A nanobody against Spiroplasma 2-C-methyl-D-erythritol 2,4-cyclodiphosphate synthase

A leucine on a strand of Spiroplasma 2-C-methyl-D-erythritol 2,4-cyclodiphosphate synthase marks this site, with a valine, a phenylalanine, lysines and a polar loop nearby. Every structure and binding outcome here is computed, not measured.

Target: MFRIGFSKDRHILTLGKGLTLGAVNVPSVFKAKAYSDGDVLLHAICESLYGAMGMDDLGTYFNKNTKPKGFSSTEIVEDVLKNLKEKEYKIENIDTLIVLDKPNLKEYKSTIKESVCNLFNLKLEQVSIKATTSEYTNENILDVFSNVLISKGE

Starting nanobody: QVQLVESGGGLVQAGDSLRLSCAASGLFFGEYDLGWFRQAPGREREFVASIIWSFGSAYGTDSVKGRFAISRDNAKNTMYLQMNSLKPEDTAVYYCAALVMLRRGKFKIYWGQGTQVTVSS

Structure prediction before any mutation:
């Protein structure tokens, strides 16, 4: 049995110490505005996995009542993995697209891919980290789209 | 023409305090995200602190947390960095920055020319 999940996550950029993407620090004068550590990539992946399991959005489980400001998005990954295990699902693949005008992610995509594989216990061929620009129409925005496929034995 | 001018740097002893100022002309600080960055010799420019204009939220890097505070005075169109309990590793040129939306979807960061802070042991 197979199920798909999809999510899109958007964050506004501001002055900061850098971007966190897939638990990788990408040097920048920008950061993502977020209650968490601002890891938009992990947010999108985890939300799409909750969707594939028929669960609610991230804000239902991770909010000001349940987590302190600045909490690590790897805590969301831990919860997702716990739920996948309890429901006897496995991840078949993760396919992502990052829309970001600055900085250029070309030199970081392989490191981000490796980090996501490690976090979710996946092989490199199971994860795609794609990047594009908004054609410089939305320089203050970081968007991430995530599609996932999960499976369960019949 | 946008100009940002820092002042208040100098030579101090470890444990001292300094207050840096950043005066703006050509923009109103109350409408933009503001920040302080610093650069030590031979190092990359690093983030120190920022303030988000719409909510006044302040953010600081871990190494200065609890010691430095960013603020602004909209009437004077001036931003401040209060630096307490200074350490030799805080020695750097300090730059103020304003993040400005030039047109829909585009930004520019305006930088000051910097002010030297030197902390002797």

Numbering is sequential along each chain, not by antibody convention. At the start, the binder's Phe37, Leu99, Ile109 and Trp111 cover the target's Leu15, Val29 and Phe30, while CDR3 runs alongside the target's Tyr136–Asn140 loop. Each step makes substitutions in the incumbent, the best binder so far.

Step 1 tries Tyr59→Glu, Leu99→Tyr, Gly105→Trp and Ile109→Asp; binding drops, per model. Glu59 and Asp109 form salt bridges with the target's Lys31 and Lys102, and Tyr99 reaches its Asn140. However, position 109 leaves target Val29, and positions 105 and 107 lose their backbone hydrogen bonds to target Glu139. The new charge pairs apparently cannot compensate.

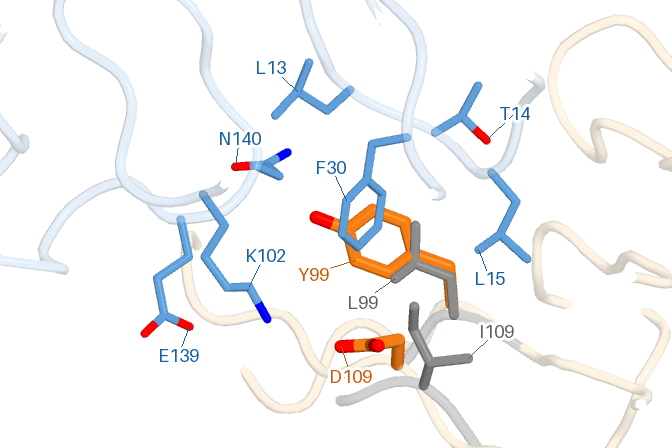
Leu99→Tyr and Ile109→Asp near target Leu15, Phe30 and Lys102, with old side chains gray, new ones orange and target residues blue. Each close-up shows one of several predicted models, with close polar atoms joined by dashes; the text goes by what most predictions agree on, which may be fewer bonds.

In step 2, under Asp33→Gln, Ser50→Met and Phe107→Gln, the predicted interface becomes weaker. Gln107 keeps the phenylalanine's contacts. Gln33 trades a hydrogen bond to target Thr14 for one to the target's Leu15 backbone, which Met50, lacking serine's hydroxyl, no longer bonds. The binder's Ile52 also slips off Thr14, so the cost may lie along this strand.

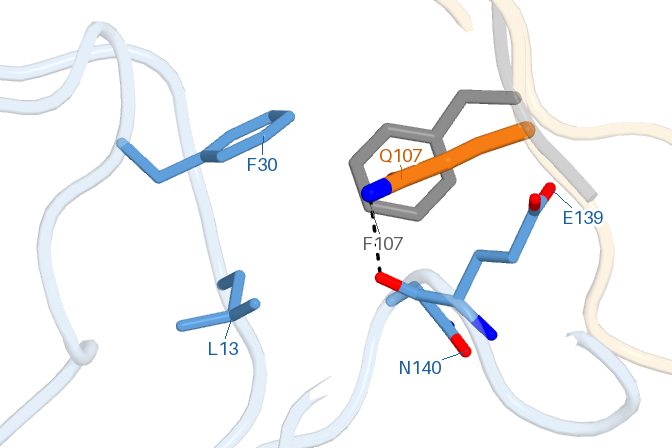
Phe107→Gln beside target Phe30, Glu139 and Asn140.

For step 3, calculations indicate that Leu34→Glu, Ala97→Phe and Ile109→Gln strongly disfavor complex formation. The variant cannot be placed reliably on the target. Positions 34 and 97 only grazed target Leu15 and usually face into a nanobody's fold, where charge or bulk could be disruptive.

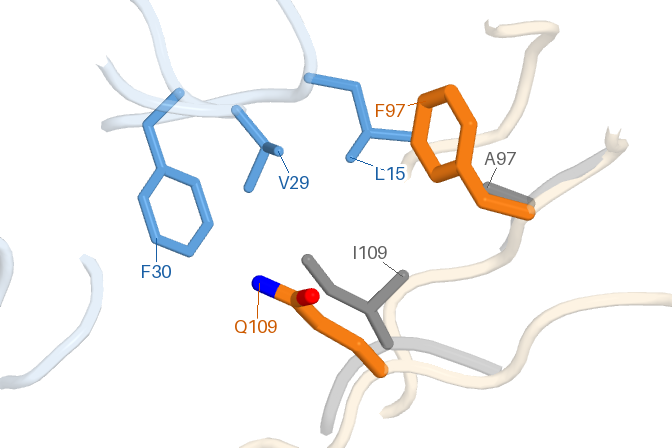
Ile109→Gln and Ala97→Phe, laid onto the earlier design's pose, near target Leu15, Val29 and Phe30.

Step 4 brings Ile52→Val, Leu99→Tyr and Phe107→Ala; the binder is now predicted to bind more readily. Val52 still meets target Thr14 and Lys33. Tyr99 keeps the leucine's contacts with target Thr14, Leu15 and Phe30 and adds Asn140. Ala107 gives up the ring's packing but retains the backbone bond to target Glu139, suggesting that one aromatic ring, at 99, suffices here. This variant becomes the incumbent.

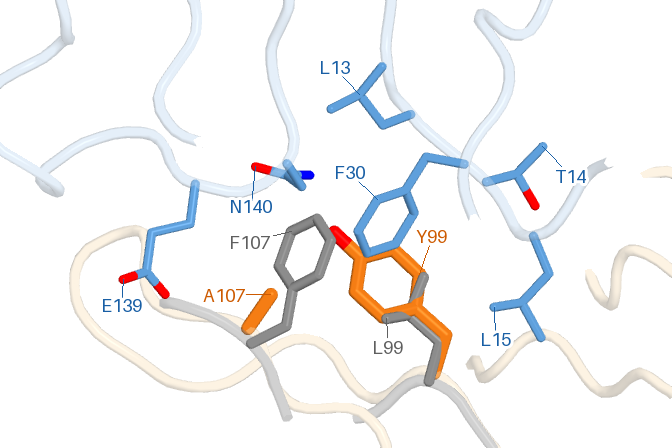
Leu99→Tyr and Phe107→Ala near target Leu15, Phe30 and Asn140.

Step 5 compares Ser57→Trp, Gly105→Ser and Ala107→Lys with the incumbent; the computed outcome is strongly negative for binding. Trp57, like the serine, finds no lasting partner. Lys107 lies against target Glu139 and Asn140, but the backbone bonds from 105 and 107 to Glu139 vanish, as does the bond from binder Lys106 to target Tyr136. CDR3 seems to lose its alignment.

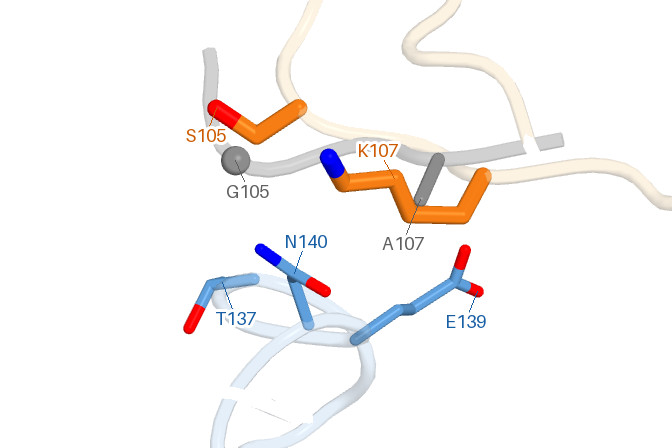
Ala107→Lys and Gly105→Ser beside target Thr137, Glu139 and Asn140.

In step 6, I'd call Ser50→Asp, Val52→Ile and Arg104→Ile a heavy loser for predicted binding. No dependable complex emerges. Ile52 was tolerated at the start and Arg104 only brushed target Thr137, so suspicion falls on Asp50, which puts a charge where serine bonded the target's Leu15 backbone.

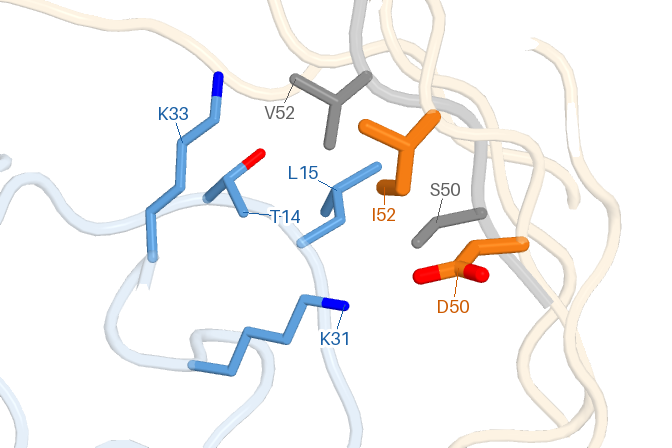
Val52→Ile and Ser50→Asp near target Thr14, Leu15 and Lys33.

Step 7 tries Phe55→Asp and Met101→Leu; binding rises, per model. Leu101 rests on target Asn140 as methionine did, and neither residue at 55 holds a steady contact. The contacts do not explain the gain, but both substitutions carry forward.

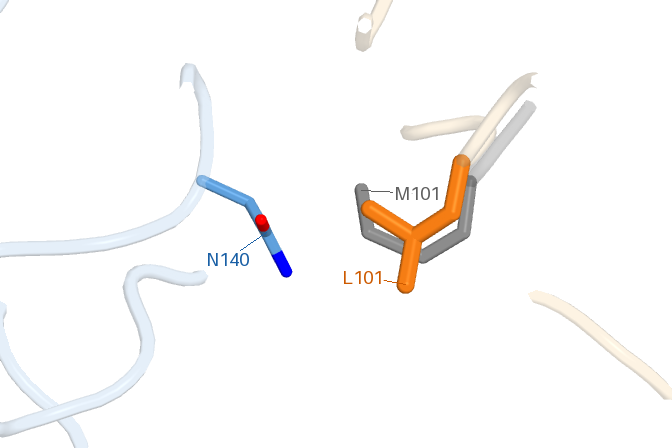
Met101→Leu beside target Asn140.

In step 8, under Asp33→Thr, Leu34→Trp and Val52→Gln, the modelled interface becomes weaker. Thr33 touches target Leu15 but forfeits the aspartate's hydrogen bond to Thr14 and the salt bridge it had acquired with target Lys33. Positions 34 and 52 remain marginal, and binder Ser50 loses its bond to Leu15. Lost polar anchoring is a plausible cause.

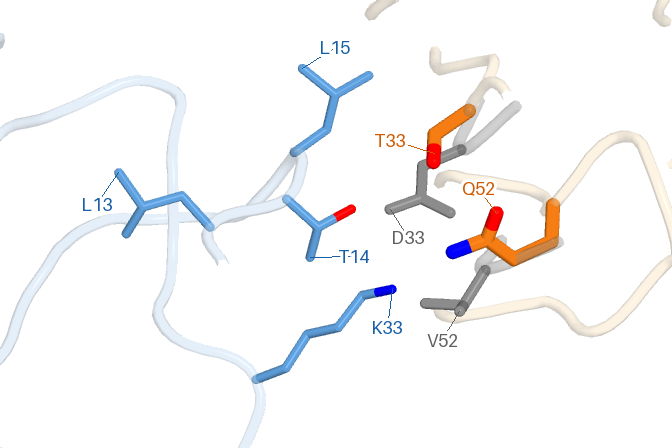
Asp33→Thr and Val52→Gln near target Thr14, Leu15 and Lys33.

For step 9, calculations indicate that Ser57→Thr, Tyr99→Gly and Lys106→Asn disfavor complex formation. Gly99 abandons the ring's spread over target Thr14, Leu15, Phe30 and Asn140, probably leaving a cavity. The shorter Asn106 loses the bond to target Tyr136 and hardly reaches Glu139. Thr57 changes little.

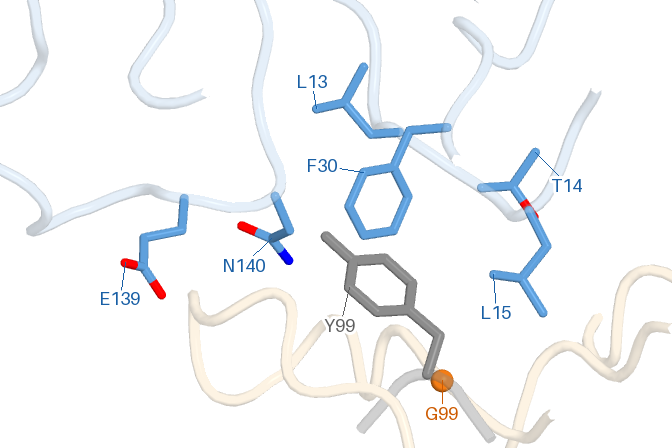
Tyr99→Gly among target Thr14, Leu15, Phe30 and Asn140.

Step 10 brings Tyr59→His, Tyr99→Arg, Ala107→Pro and Ile109→Leu; the binder is now predicted to bind far less readily. His59 stays on target Lys31, and Arg99 adds hydrogen bonds to target Leu13 and Asn140. But proline has no backbone NH, and the bonds from binder residues 105–107 to the target's loop disappear. Leu109 also loses isoleucine's close fit against target Leu15, Val29 and Phe30.

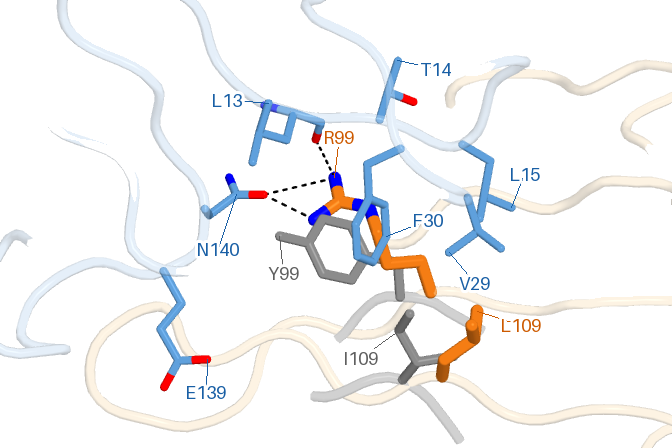
Tyr99→Arg and Ile109→Leu near target Leu15, Val29, Phe30 and Asn140.

Step 11 compares Tyr32→Asn, Ser57→Glu and Tyr99→Phe with the incumbent; the computed outcome is positive for binding. Glu57 turns a glancing contact with target Lys69 into a salt bridge, a likely contributor. Phe99 keeps the tyrosine's contacts, so the hydroxyl looks dispensable. Position 32 has no steady partner before or after. All three are kept.

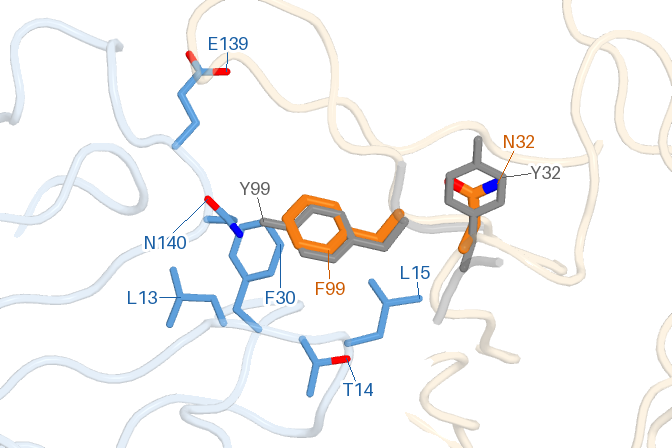
Tyr99→Phe and Tyr32→Asn, with target Leu13, Thr14, Leu15 and Phe30.

In step 12, I'd call Ser50→Leu, Val52→Gln, Glu57→Tyr and Leu101→Ser a heavy loser for predicted binding. Leu50 cannot make serine's bond to the target's Leu15 backbone, Gln52 leaves target Thr14, and Tyr57 touches target Lys69 without pairing charges. Binder Asp55 also loses a salt bridge it had formed with target Lys33. Smaller gains, including Ser101's hydrogen bond to target Asn140, seem not to offset this damage to CDR2.

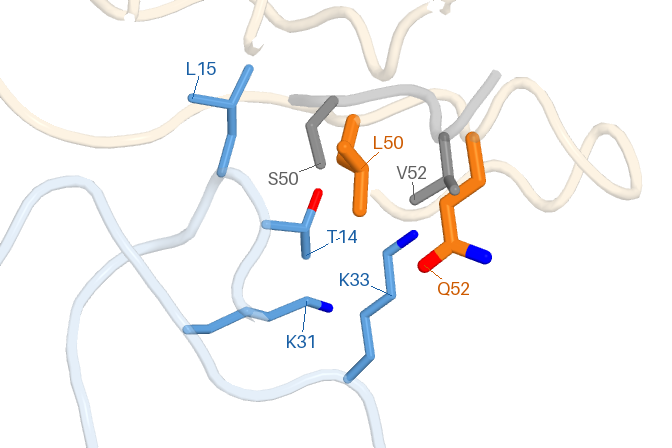
Val52→Gln and Ser50→Leu near target Thr14, Leu15, Lys31 and Lys33.

Step 13 tries Glu31→Ile, Asp33→Ser, Lys106→Arg and Ile109→Val; binding rises, per model. Ser33 bonds the target's Leu15 backbone instead of Thr14, and binder Asn32 now bonds the target's Leu13 backbone. Arg106 trades a hydrogen bond to target Tyr136 for a salt bridge with Glu139. Val109 holds target Leu15 and Phe30 but releases Val29, and position 31 stays out of contact. The new polar links may explain the gain, and the set joins the incumbent.

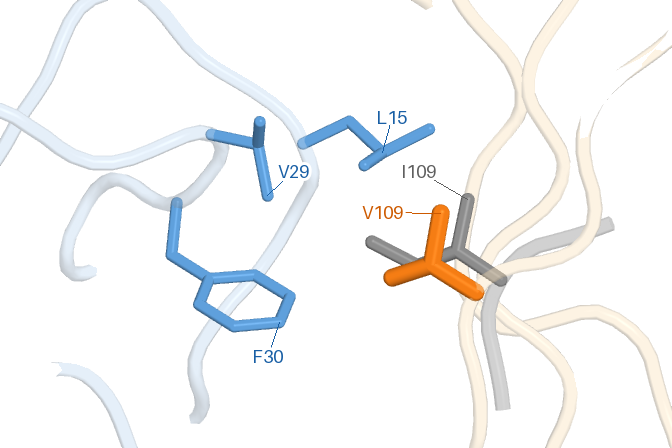
Ile109→Val near target Leu15, Val29 and Phe30.

In step 14, under Ser50→Lys and Gly105→Phe, the predicted interface becomes much weaker. The complex has no trustworthy arrangement. Both substitutions put bulk where small residues bonded the target's backbone, at Leu15 and Glu139, and either could be responsible.

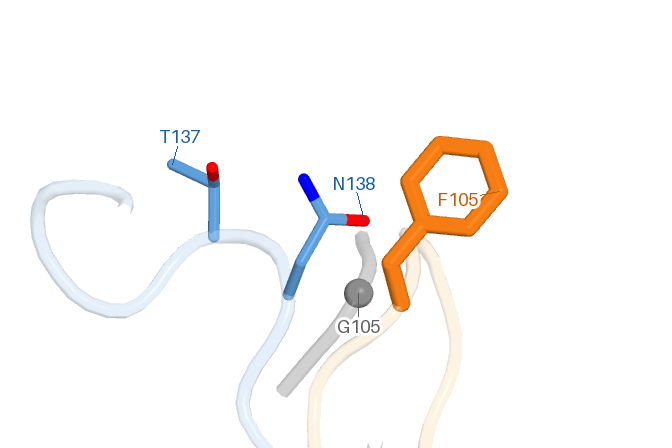
Gly105→Phe beside target Thr137 and Asn138.

For step 15, calculations indicate that Asn32→Gln, Ser33→Glu and Gly105→Asn disfavor complex formation. Asn105 preserves the backbone bond to target Glu139, so glycine is not essential for it. Glu33 still bonds target Leu15, but Gln32 loses target Leu13 and Thr14, binder Ser50 loses its hydrogen bond, and binder Val52 lifts away. Longer CDR1 side chains may crowd the strand.

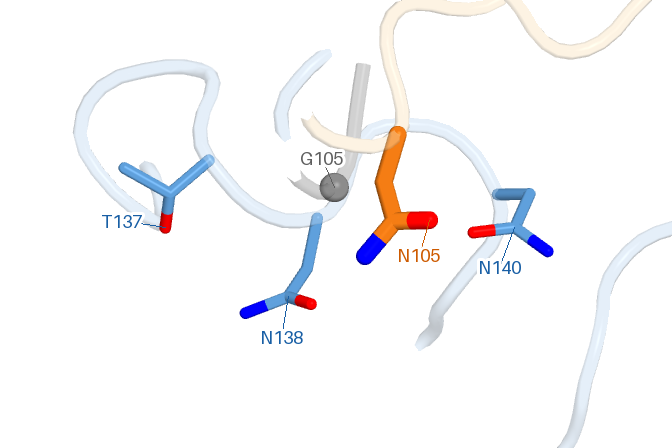
Gly105→Asn near target Thr137, Asn138 and Asn140.

Step 16 brings Ala97→Tyr and Val109→Lys; the binder is now predicted to bind far less readily. Tyr97 gains contact with target Leu15 and Val29, but Lys109 leaves Leu15 and approaches the like charge of target Lys102. Binder Arg106 loses its packing against target Tyr136 and Glu139. Repulsion and crowding may both contribute.

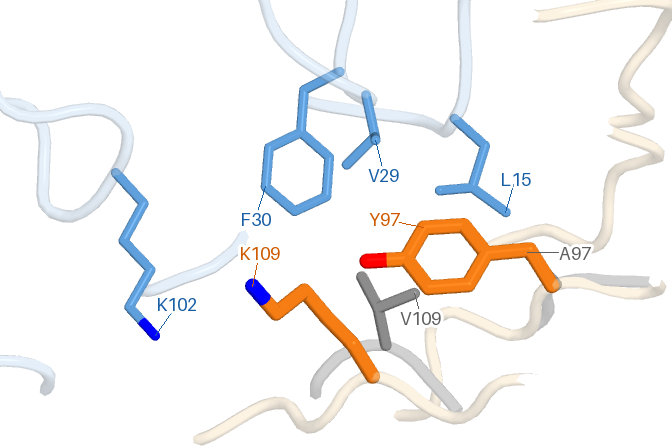
Val109→Lys and Ala97→Tyr near target Leu15, Val29, Phe30 and Lys102.

Step 17 compares Val52→Lys, Leu101→His and Arg104→Tyr with the incumbent; the computed outcome is negative for binding. Lys52 keeps valine's contacts but sets a positive charge beside target Lys33. His101 only skims target Asn140, Tyr104 loses arginine's faint contact with the loop, and binder Gly105 no longer bonds target Glu139. Both regions appear less well matched.

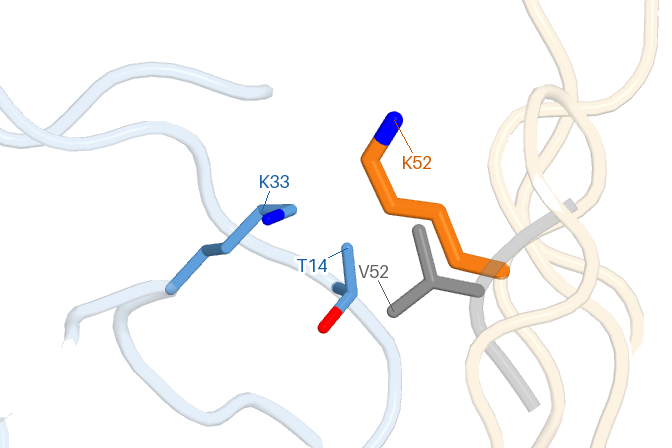
Val52→Lys beside target Thr14 and Lys33.

The best design is the incumbent from step 13, combining steps 4, 7, 11 and 13. Its predicted binding is far better than the start's, and its interface is modelled with confidence.

Final nanobody: QVQLVESGGGLVQAGDSLRLSCAASGLFFGINSLGWFRQAPGREREFVASIVWSDGEAYGTDSVKGRFAISRDNAKNTMYLQMNSLKPEDTAVYYCAAFVLLRRGRAKVYWGQGTQVTVSS

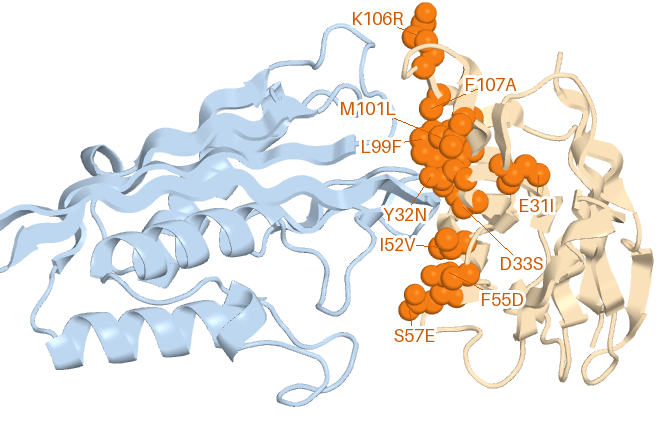
The whole final complex, with the target pale blue, the binder pale orange and side chains that differ from the start as orange spheres.

Since substitutions always came in groups, these preferences are inferences. The predictions favor nonpolar cover for the target's Leu15, Val29 and Phe30: an aromatic ring at binder position 99, valine or isoleucine at 109, and the framework's Phe37 and Trp111. They favor short polar side chains at 32, 33 and 50 to bond the target's Leu13 and Leu15 backbone, with valine at 52 against Thr14. Acidic residues at 55 and 57 suit the target's Lys33 and Lys69. Along the target's Tyr136–Asn140 loop, they favor leucine at 101, arginine at 106, and glycine at 105 and alanine at 107 making backbone bonds to Glu139. They argue against bulk or charge at 50, rings at 97, charge at 109, emptying position 99, and anything that breaks CDR3's backbone pairing.